Interviewer: What surface does the binder cover?

Designer: A patch on a bacterial methylated-DNA--protein-cysteine methyltransferase, a DNA repair enzyme. Its helices and loops present lysines and arginines around a few nonpolar side chains. All structures and binding effects here are predictions and may be mistaken.

Interviewer: The target sequence is MTELFVDFIKTPIGLVEVKANVKGLVSIAFIDEAERIGGNNSEHTDEAVKQLDEYFRGQRKTFSLNLDANGTEFQESVWKALVDVPYGETASYGEIAKRIGKPKAMRAVGAANGRNPLAIVVPCHRIIGSTGKLVGYASGVDRKTFLLDLESS

The starting minibinder is QKYSLEELERALEKGLKNPEGRDEALEIFLISVDEDPELDRFVERYGKGIDEDNIEAVVKLFERYKRRRR

How do they meet?

Designer: The binder's second helix lies across target F74, R107 and A108. Binder D23 and D53 pair with target R115, and binder D34, D40 and E44 with R107.

Interviewer: What happens with I31L and E44D?

Designer: The variant comes out ahead in the prediction and becomes the parent sequence. In the second helix, isoleucine packs against target F74, while leucine also reaches A108, perhaps because it branches farther from the backbone. In the third helix, the shorter D44 keeps the salt bridge to target R107. Binder L30 also gains contact with R107 and D40 with target K133, while binder K2 no longer sits near the like-charged K102. Neither mutation can take the credit alone.

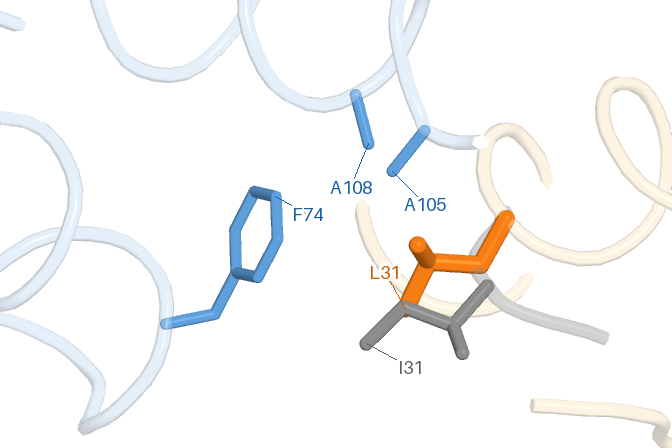
I31L is shown beside target F74, A105 and A108, with the old side chain gray, the new one orange and target residues blue. Throughout, dashed lines are the polar contacts of just the one model drawn; some don't hold up in repeat predictions, and the text doesn't count them.

Interviewer: And D23E with E27N?

Designer: That pair is computed to be strongly unfavorable. In the parent's second helix, D23 hydrogen-bonds to target Q75 and pairs with R115, while E27 hydrogen-bonds to T72 and rests against F74. The variant has no reliable placement. Lengthening one acid or neutralizing the other could be responsible.

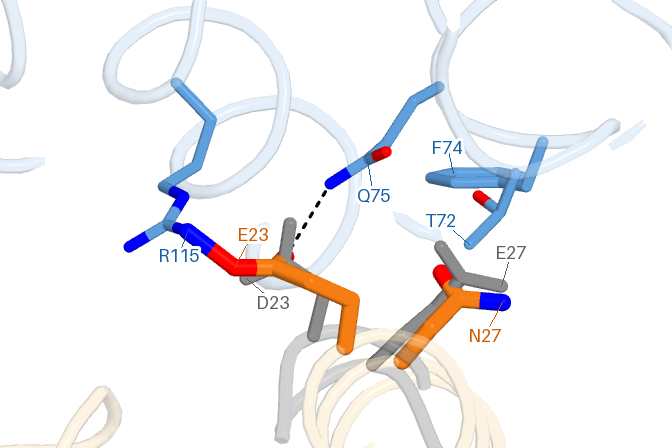
D23E and E27N are shown with target T72, F74, Q75 and R115.

Interviewer: What about L8I and E52S?

Designer: The prediction puts them ahead, so both join the parent sequence. Position 8, in the first helix, makes no lasting target contact with either residue. In a loop, E52 lies against target V135, whereas serine meets L134. A small, uncharged residue may suit this nonpolar stretch, though L8I could contribute indirectly. Binder D40 loses its bridge to K133.

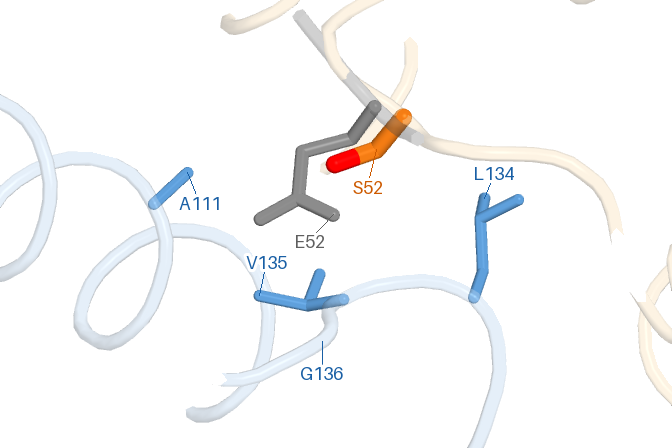
E52S is shown with target A111, L134, V135 and G136.

Interviewer: How does E27K fare?

Designer: It falls far behind in the prediction. Glutamate engages target T72 and F74, but with lysine the binder has no dependable pose. Lysine cannot accept a hydrogen bond from T72 and brings positive charge to a basic patch, either of which may explain it.

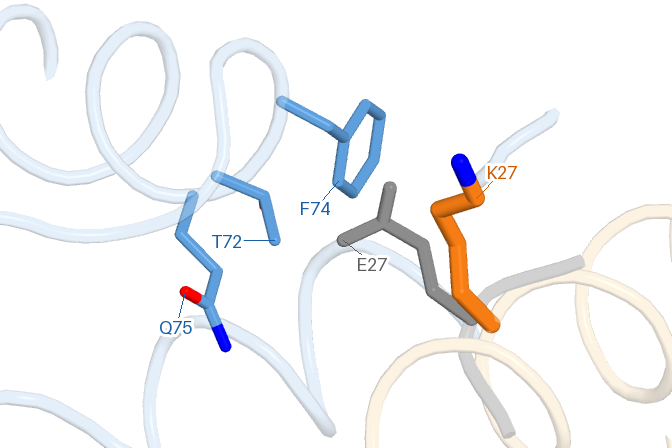
E27K is shown with target T72, F74 and Q75.

Interviewer: And F29L?

Designer: It is computed to be unfavorable. The second-helix phenylalanine reaches target L134, while the smaller leucine makes no consistent contact, suggesting that reach matters here. Binder D34 also loses its salt bridge to R107 and E35 its contact with K104, although D53 gains a bridge to R115.

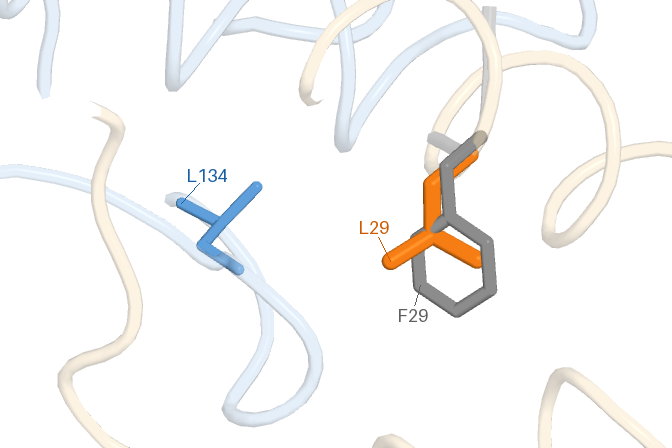
F29L is shown with target L134.

Interviewer: What do L31V and S52A do?

Designer: Together they come out far behind in the prediction. The parent's L31 touches target F74 and A108, and S52 touches L134, but the variant cannot be placed with confidence. Valine may be too short, or the loop may need serine's hydroxyl.

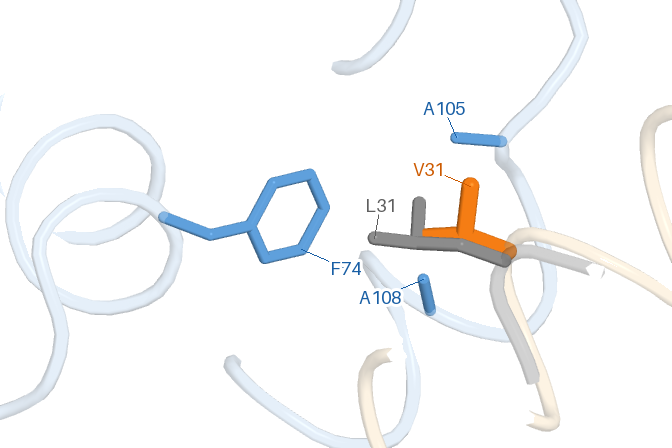
L31V is shown with target F74, A105 and A108.

Interviewer: What about E27D?

Designer: This mutation is computed to be favorable and enters the parent sequence. Aspartate keeps the hydrogen bond to target T72 and the packing against T72 and F74. Binder D23 now also rests on Q75 and D53 pairs with R115, while D34 loses its bridge to R107. The shorter acid may let the helix settle better.

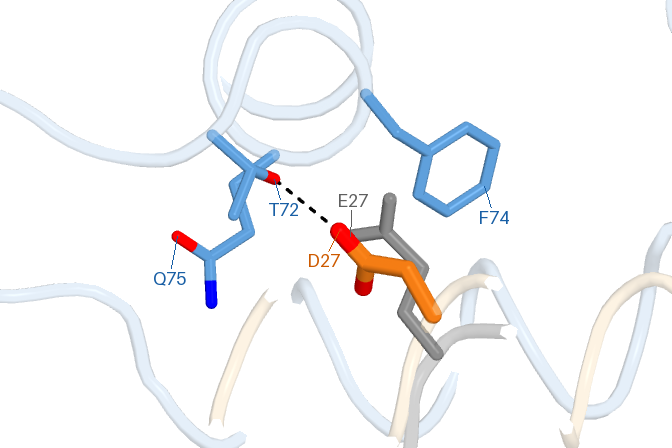
E27D is shown with target T72, F74 and Q75.

Interviewer: And I50V?

Designer: It comes out level in the prediction, so the parent sequence stays. Either loop residue packs against target L134, making isoleucine's extra carbon seem dispensable.

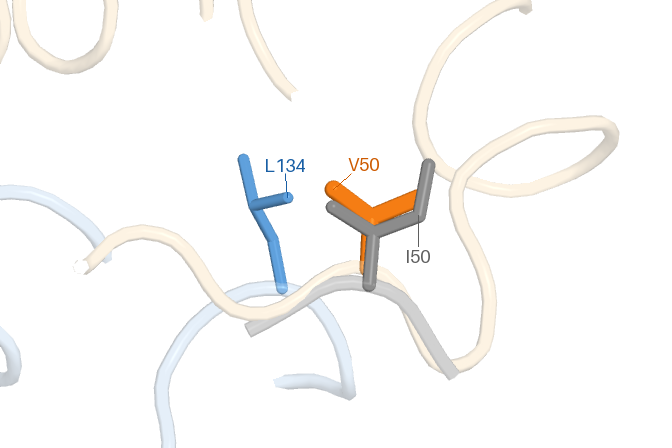
I50V is shown with target L134.

Interviewer: How about E24K?

Designer: The computed effect is neutral, and it is not kept. Both side chains only graze target T72 from the second helix, probably why this charge reversal is tolerated. Binder D44 loses its bridge to R107 without evident cost.

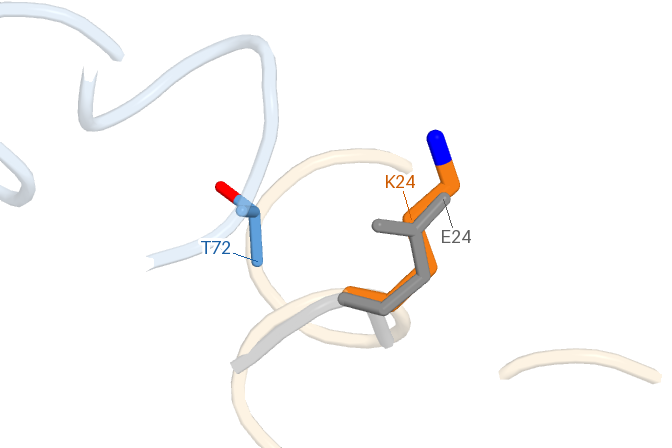
E24K is shown with target T72.

Interviewer: And E24K with D40S?

Designer: The prediction again shows a tie with the parent. Position 24 still skims target T72. In the third helix, serine replaces the salt bridge to target R107 with a hydrogen bond, which apparently suffices.

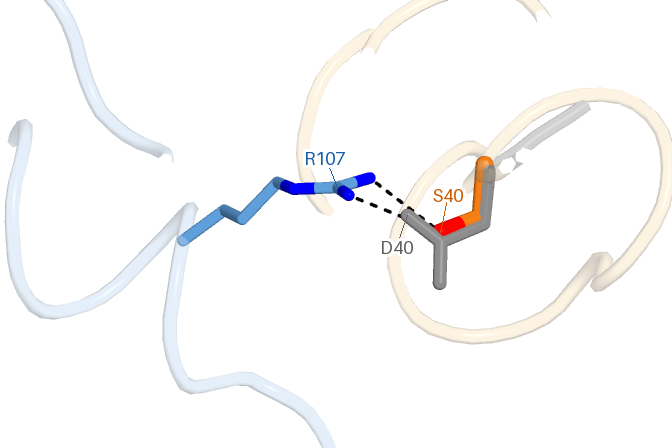
D40S is shown with target R107.

Interviewer: What if D40S comes with R68A?

Designer: That pair is also computed to be neutral. Serine again hydrogen-bonds to target R107 in place of the bridge. Position 68, in the fourth helix, has no persistent target contact either way.

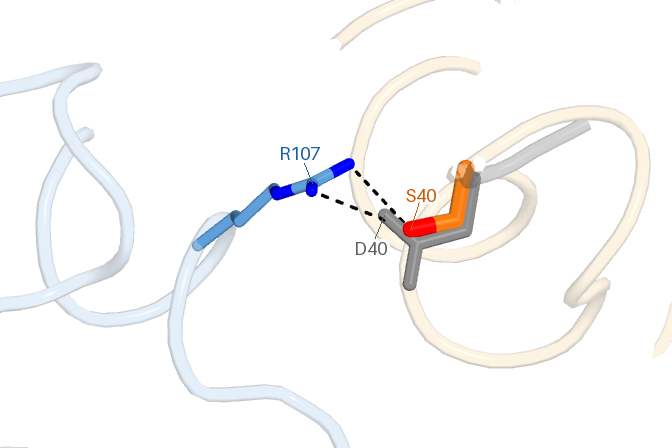
D40S is shown against target R107.

Interviewer: And K2A with E24K?

Designer: They finish about even in the prediction. Neither lysine nor alanine at position 2, in the opening loop, holds onto the target, and position 24 remains at the fringe of target T72.

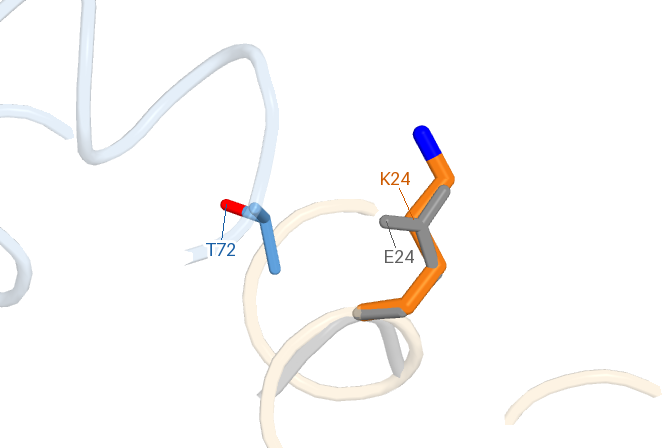
E24K is shown beside target T72.

Interviewer: What about E24K with D51S?

Designer: No real change is predicted, so the parent sequence still stands. Position 24 grazes target T72 as before. In the loop, D51 has no stable contact, and serine only brushes target L134, G136 and Y137, seemingly too lightly to matter.

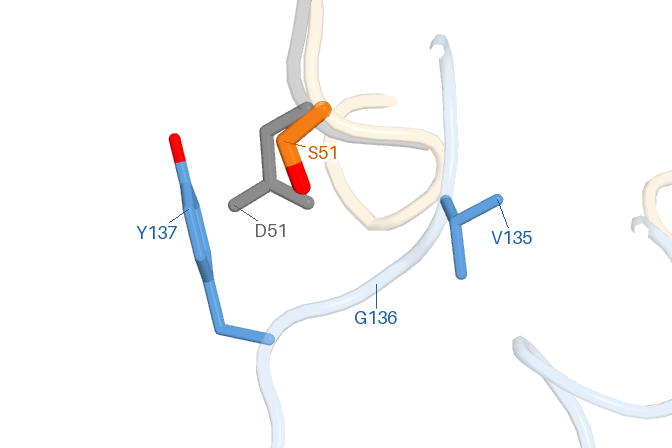
D51S is shown with target V135, G136 and Y137.

Interviewer: How do V33I and E35T fare?

Designer: These second-helix mutations are computed to be highly unfavorable. Isoleucine packs on target R107 as valine does, but threonine gives up glutamate's contact with K104. Binder D34 regains its bridge to R107. Losing an acid beside a lysine may hurt, as may threonine's poor helix propensity or isoleucine's bulk, but the contacts alone hardly explain so large a drop.

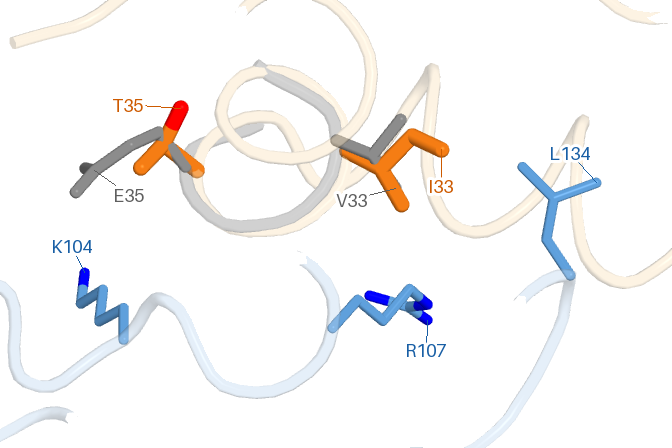
V33I and E35T are shown with target K104, R107 and L134.

Interviewer: And D27G with L30I?

Designer: The prediction leaves this variant far behind. The parent's D27 engages target T72 and F74, and L30 covers A108, whereas the variant finds no trustworthy pose. Glycine removes the acid and can loosen a helix, while isoleucine changes the packing shape. Either could be the cause.

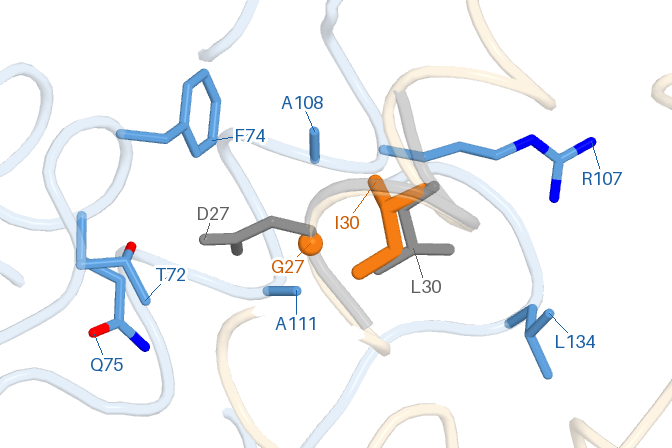
L30I and D27G are laid onto the parent's pose, with target T72, F74, Q75, R107, A108, A111 and L134.

Interviewer: What happens with V43Y and I50Y?

Designer: They come out behind in the prediction. Third-helix V43 and loop I50 both pack against target L134. Afterwards the binder shifts, with Y43 lacking any regular contact and Y50 just brushing target R107 and A111. Two aromatic rings may be too bulky for this spot.

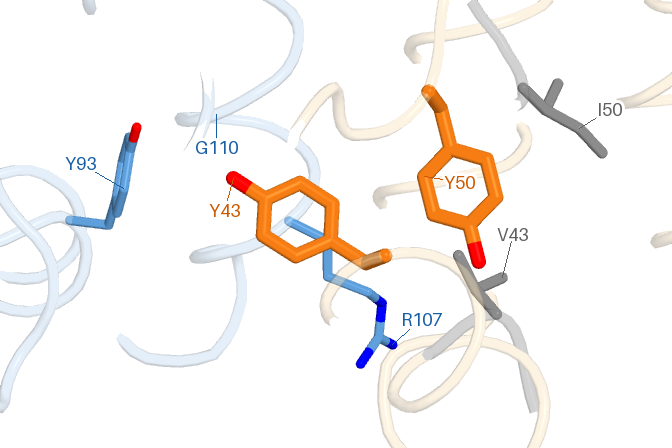
V43Y and I50Y are shown with target Y93, R107 and G110, the old binder laid onto the new pose.

Interviewer: Which design is best overall?

Designer: The one carrying L8I, E27D, I31L, E44D and E52S. It comes out far ahead of the start in the prediction, with a confidently modelled interface.

Its sequence is QKYSLEEIERALEKGLKNPEGRDEALDIFLLSVDEDPELDRFVDRYGKGIDSDNIEAVVKLFERYKRRRR

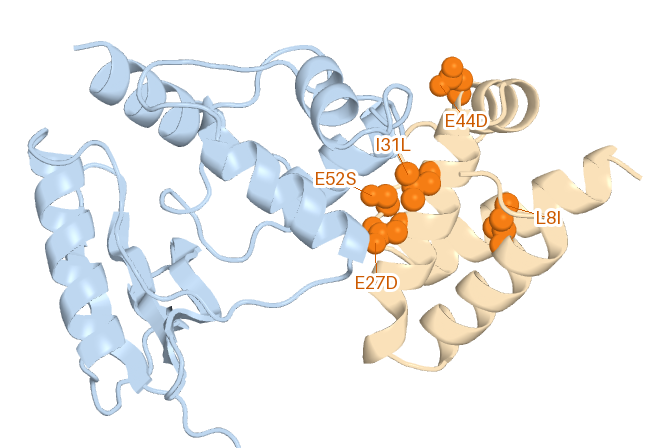
The final complex shows the target pale blue, the binder pale orange and side chains that differ from the start as orange spheres.

Interviewer: So what does this target want?

Designer: The predictions favor acids around a nonpolar center. At binder position 27, aspartate is preferred for target T72 and F74. Binder D23 and D53 pair with target R115, and D44 with R107, where position 40 can be aspartate or serine. Binder D34 hydrogen-bonds to the backbone of target M106, R107 and A108, with V33 against R107 and E35 against K104.

In the center, the predictions favor binder leucines at 30 and 31 over target A108 and F74, and compact aliphatic residues at 43 and 50 against L134. Phenylalanine is preferred to leucine at 29, although its contact is not evident in the final model. Positions 2, 24, 51 and 68 tolerate the substitutions tried.

The predictions argue against lysine at 27 and paired tyrosines at 43 and 50. They also disfavor D23E with E27N, L31V with S52A, V33I with E35T, and D27G with L30I, though within each pair the blame is unresolved.